A binding site made mostly of helices poses a particular chemical problem: the binder has to cover a long stretch of methionines, aromatics and aliphatic side chains while also accommodating the polar and charged groups among them. The target here was the ESAT-6-like protein EsxW from Mycobacterium montefiorense, possibly just one domain of it, and the binder was a 78-residue minibinder with two main helices.

Target sequence: MTERLTADPRAMRDMATRFDTHAQTVKDKARRMWAAYHTTGEMDQAFINIVDMLHSVRDGLVRAADQYEQTSRQSLGS

Starting binder: KKKKKKIKKTTTDESDIHIEKFFKILKKLQKKFKKVRKLVKPIANTPPPGPEALEPLLKAIEDVDPDLQEIDEIFFPP

Predicted starting complex, target first:
């Protein structure tokens, strides 16, 4: 009950930010690995896929937060 | 030849193990984020979302942190 998991726009934006931070972390680790090692094409593609997925999740959460905010303002008398 | 798994870089045993672990972690992350993306799509399309829609995202965020830290420890130990 007290899980503090709410479906408000701020929680959704916070989650989006955390996924975006993970995307930046993955990009930073990929750059460090490319500088230190010569990676394979498979590894490069995996990095790209993960960053793309993280950005897709970020964008979806931001969109959800925007829509929820719009709905909440209408309900709360904005 | 020398069962270096599926890693092209075979400079050292420790390096081979790190690259293999790294690739496994990347594939695990791809699966996790693919699932998260599937969860986010309904949230963005059906506002306002209930708490049950956000709980798996929060768990996914928490599950990813150790994987990212493990990557860092593999290639860039303190």
């Amino acid at each position: 009950m007290t899980e503090r998991l709410t479906a408000d726009p701020r929680a959704m934006r916070d989650m989006a930010t955390r996924f975006d931070t993970h995307a930046q972390t993955v990009k930073d680790k990929a750059r460090r690995m490319w500088a230190a090692y010569h990676t394979t094409g498979e590894m490069d593609q995996a990095f790209i896929n993960i960053v793309d997925m993280l950005h897709s999740v970020r964008d979806g959460l931001v969109r959800a937060a925007d829509q929820y905010e719009q709905t909440s303002r209408q309900s709360l008398g904005s | 030849k020398k069962k270096k798994k599926k890693i092209k870089k075979t400079t050292t045993d420790e390096s081979d193990i790190h690259i293999e672990k790294f690739f496994k972690i990347l594939k695990k992350l791809q699966k996790k984020f693919k699932k998260v993306r599937k969860l986010v799509k309904p949230i963005a399309n059906t506002p306002p979302p209930g708490p049950e829609a956000l709980e798996p995202l929060l768990k996914a965020i928490e599950d990813v942190d150790p994987d990212l830290q493990e990557i860092d420890e593999i290639f860039f130990p303190p």

Nothing was measured in a lab; every structure and every effect was a computed prediction. All mutations were in the binder, and each variant was compared with the parent, meaning the best design up to that point.

The first variant, L68H with D72Y, scored below the parent. In the binder's second helix, Leu68 had rested against target His22 and Thr25, while Asp72 formed salt bridges with target Lys29 and Arg32. The variant could not be placed reliably, but losing both an aliphatic contact and a complementary charge was a plausible cost.

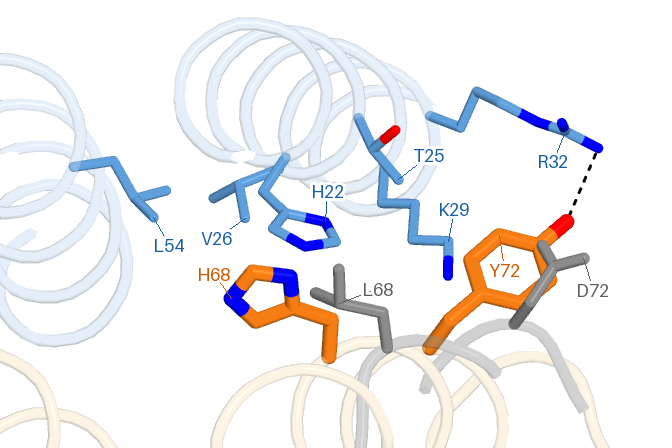
L68H and D72Y near target His22, Thr25, Lys29 and Arg32, with old side chains gray, new ones orange and target residues blue. These views use one predicted model apiece and draw its polar contacts as dashes; only those that persist from model to model count as bonds in the text.

I19V, I61N and L68A together were predicted to bind worse. Binder Ile19 had covered target Met43, and binder Ile61 had lain across target Met15, Arg18 and Phe19. All three replacements removed nonpolar surface, which may have been too much at once, though the model offered no dependable arrangement to check.

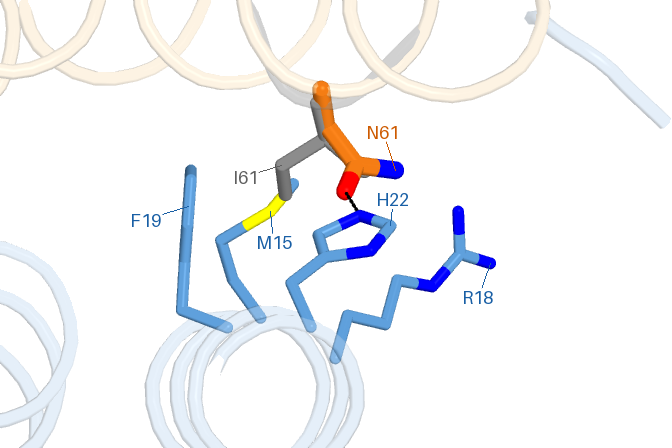
I61N beside target Met15, Arg18, Phe19 and His22.

The combination of F23H, F33W, L54M and D72V was expected to hurt. It disturbed sites all along the interface, including the seat of binder Phe33 among target Phe19, Ile50, Met53 and Leu54, and it removed the acid at position 72. With the binding geometry uncertain, no single mutation could be blamed.

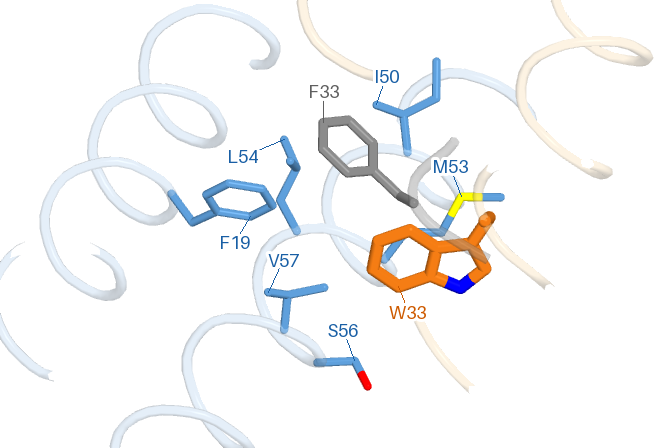
F33W among target Phe19, Ile50, Met53 and Leu54.

P51D with F75A was predicted to stabilize the complex, and this variant became the parent. In the loop between the binder's helices, Pro51 had only grazed the target, whereas Asp51 touched target Thr6 and hydrogen-bonded to the backbone of target Ala7. At the end of the second helix, Ala75 kept the contact with target Met33 and traded ring packing on target Tyr37 for a hydrogen bond through its own backbone. Either change could have supplied the gain.

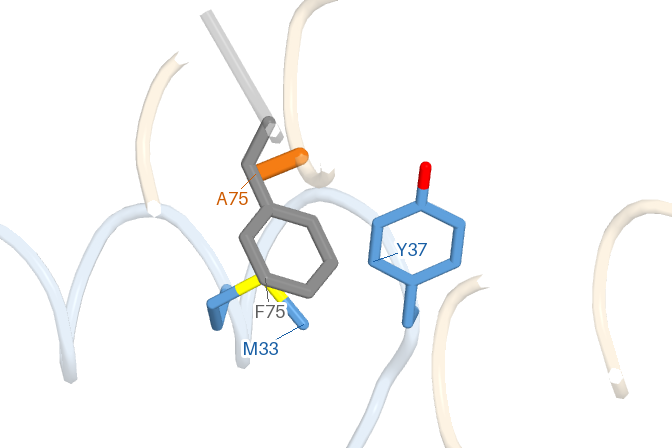
F75A next to target Met33 and Tyr37.

F33Y, on its own, scored above the parent and was carried forward. The ring, in the binder's first helix, kept its hydrophobic neighbors and now also touched and hydrogen-bonded to target His22. The likely lesson was that this pocket had a polar partner at its edge, within reach of an added hydroxyl. The gain came even though binder Ala75 lost its hydrogen bond.

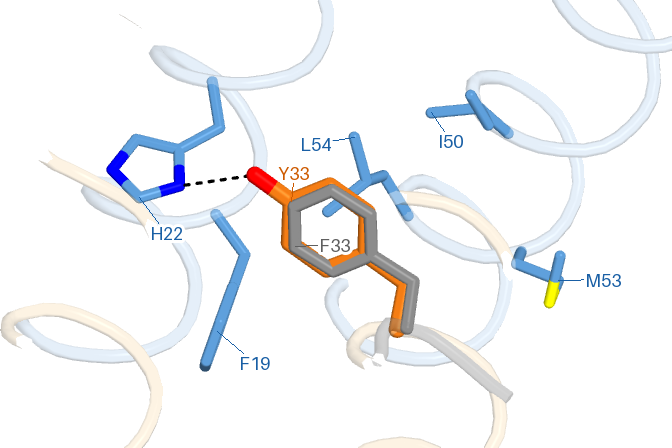
F33Y with target Phe19, His22, Ile50, Met53 and Leu54.

A variant carrying E20Y, D51N and L54F was predicted to bind worse. Binder position 20 stayed off the target, and Asn51 only brushed target Thr6, which Asp51 had packed against. Binder Phe54 reached target Leu5 but gave up target Ala11, while neighboring binder Leu57 lost target Leu61. The larger ring may have shifted the second helix's packing.

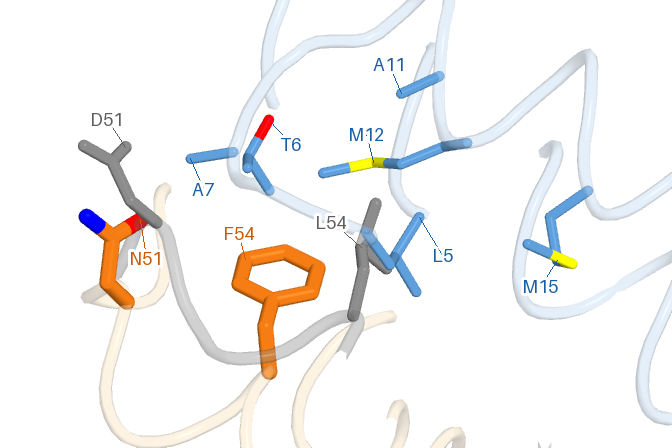
L54F and D51N near target Leu5, Thr6, Ala7, Ala11 and Met12.

H18W, N45W, D51W and L58V were expected to hurt as a set. Binder Trp18 touched target Met33 and Tyr37 but lacked the hydrogen bond that His18 had made to that tyrosine, and binder Trp45 found no partner. Binder position 51 moved from target Thr6 to Ala7, and position 58 from target Leu5 to Met15. The extra bulk apparently rearranged contacts without improving the fit.

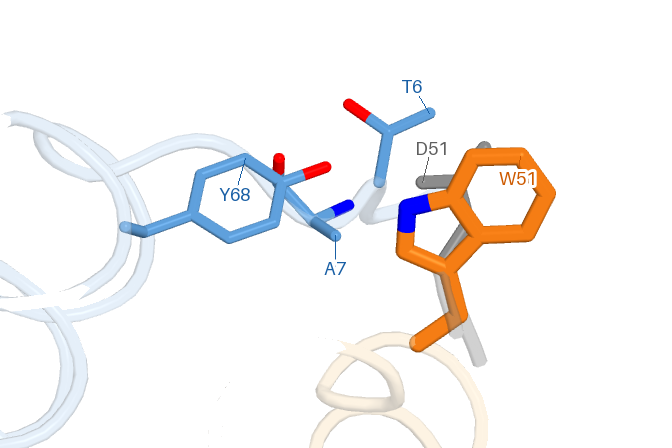
D51W near target Thr6, Ala7 and Tyr68, with the old binder overlaid on the new pose.

D72W plus P77M scored far below the parent. Binder Pro77 had made no lasting contact, whereas binder Asp72 had paired with target Lys29. That made the lost salt bridge the stronger suspect, although the variant's placement was too uncertain to confirm it.

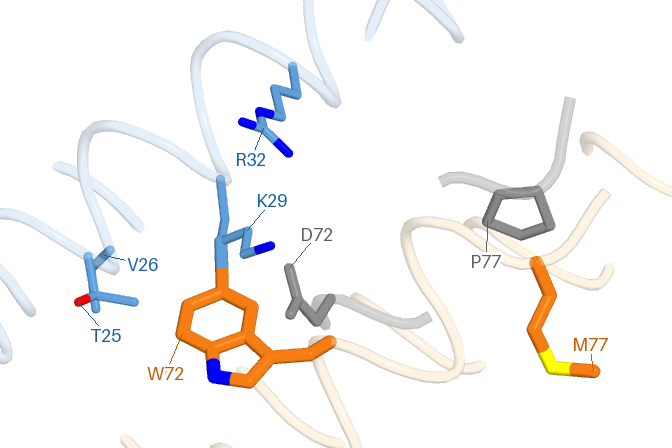
D72W and P77M, with target Thr25, Val26, Lys29 and Arg32.

H18R, F23Y, A44Q and N45K left predicted binding about where it was, so the parent stayed. Binder Arg18 lost the hydrogen bond to target Tyr37, Tyr23 kept the old contacts with target Glu42 and Met43, Gln44 still lay on target Gly60, and Lys45 remained free. These positions seemed tolerant, unless their effects canceled.

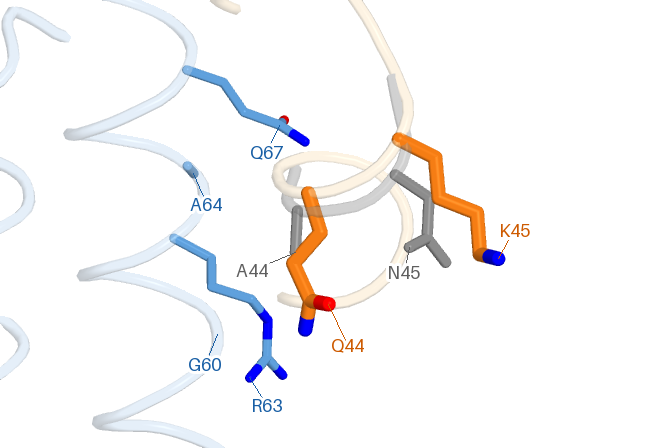
A44Q and N45K near target Gly60, Arg63, Ala64 and Gln67.

T11Y alone made no appreciable difference to the prediction and was not retained. Neither side chain at this position in the binder's N-terminal loop held a contact with the target.

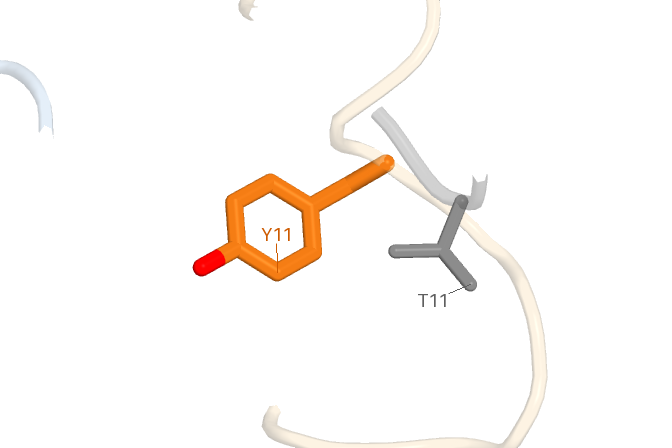
T11Y with the old binder overlaid on the new pose and no target residue close enough to draw.

I43L with E55Q also scored level with the parent, which was kept. Binder Leu43 skimmed target Leu61, Ala64 and Gln67, where the isoleucine had skimmed only Ala64, and binder Gln55 gave up a marginal touch on target Leu5. Such glancing contacts probably counted for little.

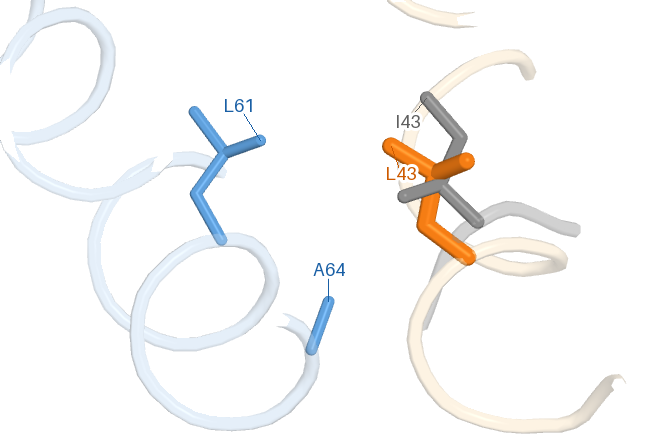
I43L beside target Leu61 and Ala64.

K3Y, T11Y, S15D and I43L together were predicted to bind better and formed the new parent. The binder's N-terminal loop now engaged the target. Its Tyr3 lay on target Glu42 and Met43 and made a main-chain hydrogen bond with target Thr40, while its Lys2 formed a salt bridge with target Glu42. Binder Tyr11 packed against target Tyr37 and hydrogen-bonded to its backbone, and binder Asp15 touched the same residue, as the serine had. Since T11Y had done nothing alone and Leu43 remained peripheral, the benefit seemed to need K3Y, S15D or the combination.

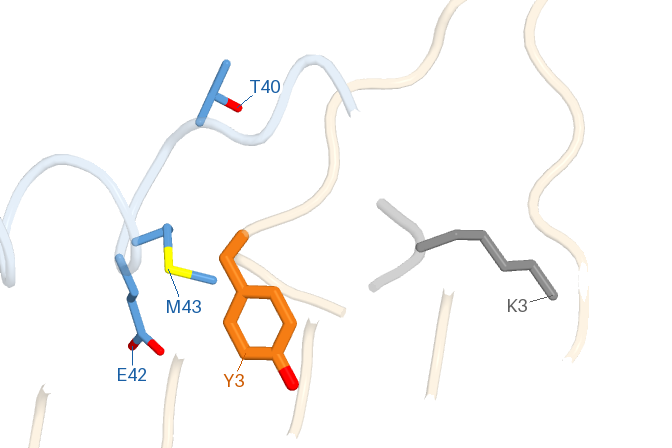
K3Y near target Thr40, Glu42 and Met43, with the old binder overlaid on the new pose.

P47K and F76Y were expected neither to help nor to hurt, and were set aside. Binder Lys47 lost the proline's faint contact with target Tyr68. Near the binder's C-terminus, Tyr76 sat on target Arg32 and Met33 just as the phenylalanine had, with no hydrogen bond for its hydroxyl, unlike Tyr33.

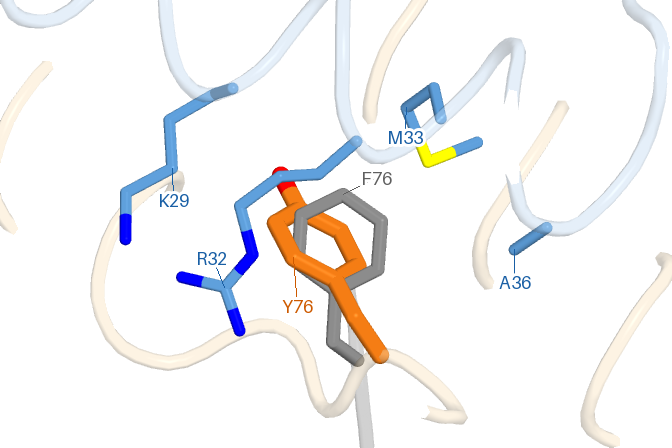
F76Y beside target Lys29, Arg32, Met33 and Ala36.

With F22L and F76L, the predicted stability of the complex was essentially unchanged, as was the parent. Binder Leu22 kept target Met33 and exchanged target Lys29 for Phe47, while binder Leu76 kept target Arg32 and exchanged target Met33 for Tyr37. Neither site appeared to require an aromatic ring.

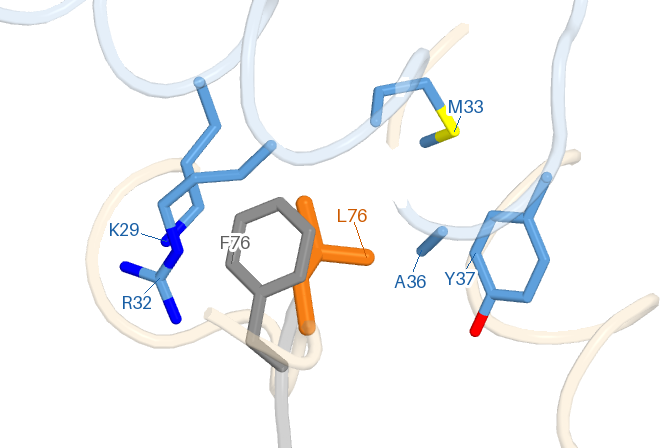
F76L near target Arg32, Met33 and Tyr37.

K34R scored on a par with the parent and was not adopted. Both residues, in the binder's first helix, leaned on target Met53, presumably through the aliphatic stalk they share.

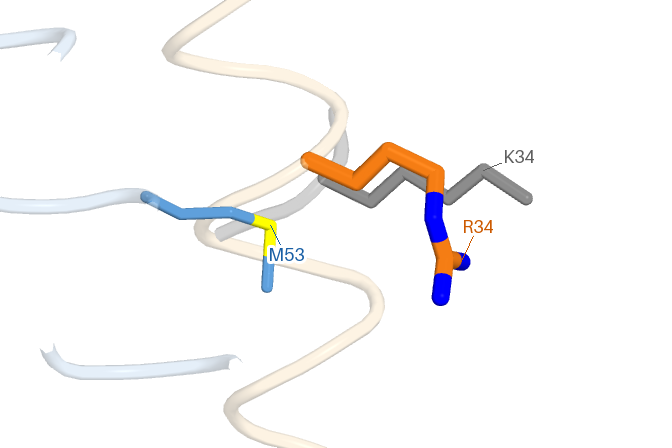
K34R against target Met53.

The trio I19L, F22V and G50A was predicted to stabilize the complex and replaced the parent. Binder Leu19 kept target Tyr37 and swapped target Thr39 for Met43, while the smaller Val22 touched only target Met33. Binder Leu26 also gained target Met43, suggesting that the first helix had settled differently. Binder Ala50 scarcely met the target but may have stiffened its loop, where Pro49 picked up target Ala7 and Met12. The individual contributions could not be separated.

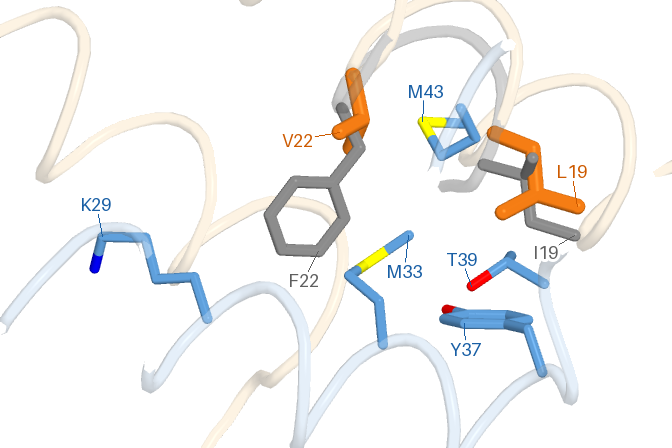
I19L and F22V near target Lys29, Met33, Tyr37, Thr39 and Met43.

A44Q with I61N was predicted to bind about as well as the parent, which remained in place. Binder Gln44 added packing on target Gly60 and a backbone hydrogen bond to target Gln67. Binder Asn61 let go of target Met15 and Arg18 but hydrogen-bonded to target His22, and binder Leu58 took over the abandoned contacts. I61N was thus tolerable in this setting, so it need not have caused the earlier decline.

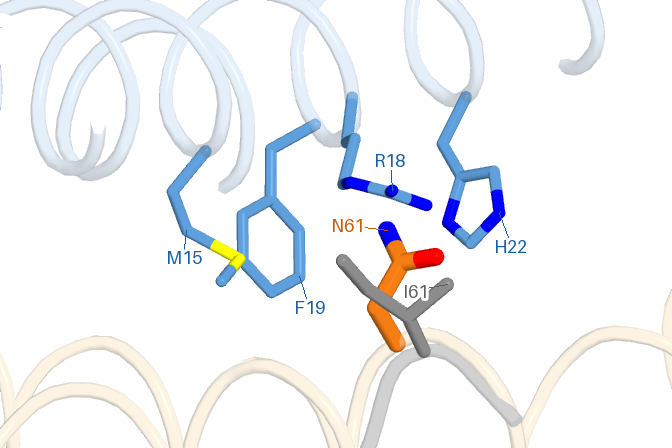
I61N with target Met15, Arg18, Phe19 and His22.

I7L, L54F and E55Q were jointly predicted to destabilize the complex. Binder Leu7 lost the isoleucine's contact with target His38, and Gln55 stayed marginal. Binder Phe54 kept the leucine's partners, but nearby binder Asp51 lost its main-chain hydrogen bond with target Ala7, and binder Leu57 and Leu58 lost target Leu61 and Leu5, respectively. As before, crowding by the ring was a possible cause.

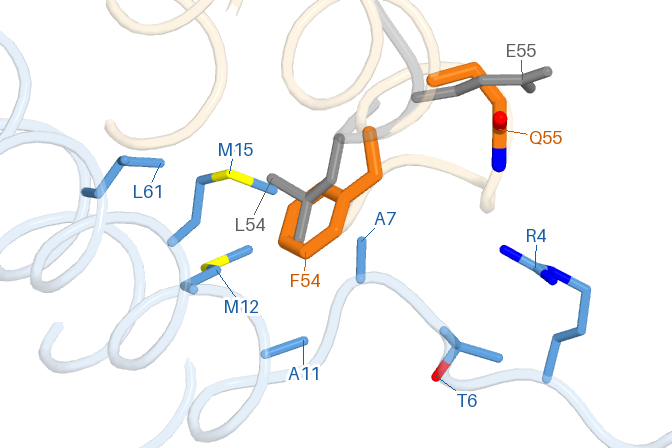
L54F and E55Q near target Arg4, Ala7, Ala11, Met12 and Leu61.

R37Y, A50G, L57I and D72L were expected to hurt badly. Binder Leu57 had nestled among target Met15, Phe19 and Leu61, whereas the beta-branched isoleucine held none of them. Binder Leu72 could touch target Lys29 but could not pair with its charge. Binder position 37 slid from target Val57 to Ser56, Gly50 lost its light contact, and binder Tyr33 lost its hydrogen bond to target His22. Several anchors apparently gave way together.

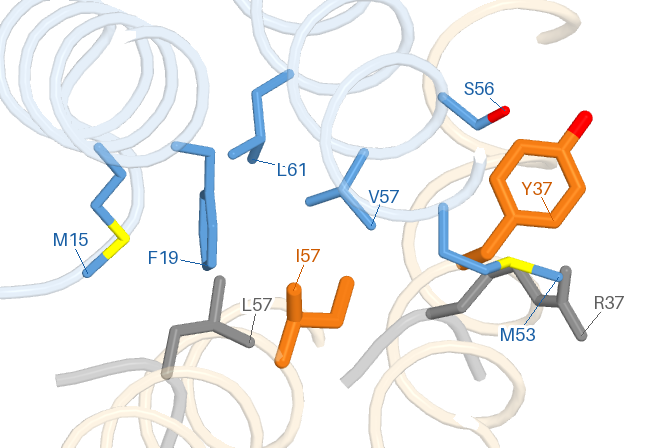
R37Y and L57I near target Met15, Phe19, Ser56, Val57 and Leu61.

The best design overall carried K3Y, T11Y, S15D, I19L, F22V, F33Y, I43L, G50A, P51D and F75A. It scored far above the starting binder, and its interface was predicted with confidence.

Final binder: KKYKKKIKKTYTDEDDIHLEKVFKILKKLQKKYKKVRKLVKPLANTPPPADEALEPLLKAIEDVDPDLQEIDEIAFPP

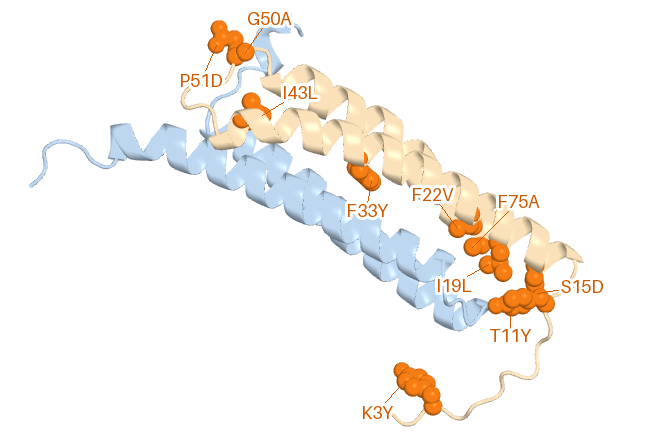
The whole final complex, with the target pale blue, the binder pale orange and side chains that differ from the start as orange spheres.

The predictions favored a hydrophobic center with well-placed polar contacts. On the binder's first helix, that meant aliphatic residues at 19, 22 and 26 against target Met33, Met43 and Phe47, an aromatic at 23, and valines at 36 and 40 on target Val57. The clearest preference was tyrosine at binder position 33, which covered target Phe19 and Ile50 while hydrogen-bonding to target His22. On the second helix, they favored leucines at 54, 57 and 68, and Asp72 opposite target Lys29. Binder Tyr11 on target Tyr37, Asp51 beside target Ala7 and a small residue at 75 completed the interface, though each was adopted with other mutations. Binder positions 34, 44 and 76 accepted the substitutions tried.

The changes to avoid were removing the acid at binder position 72, replacing Leu54 or Leu68, and probably putting isoleucine at 57. Every variant with one of these scored below its parent, although none tested it in isolation. Adding large aromatics where the binder did not reach the target brought no predicted benefit.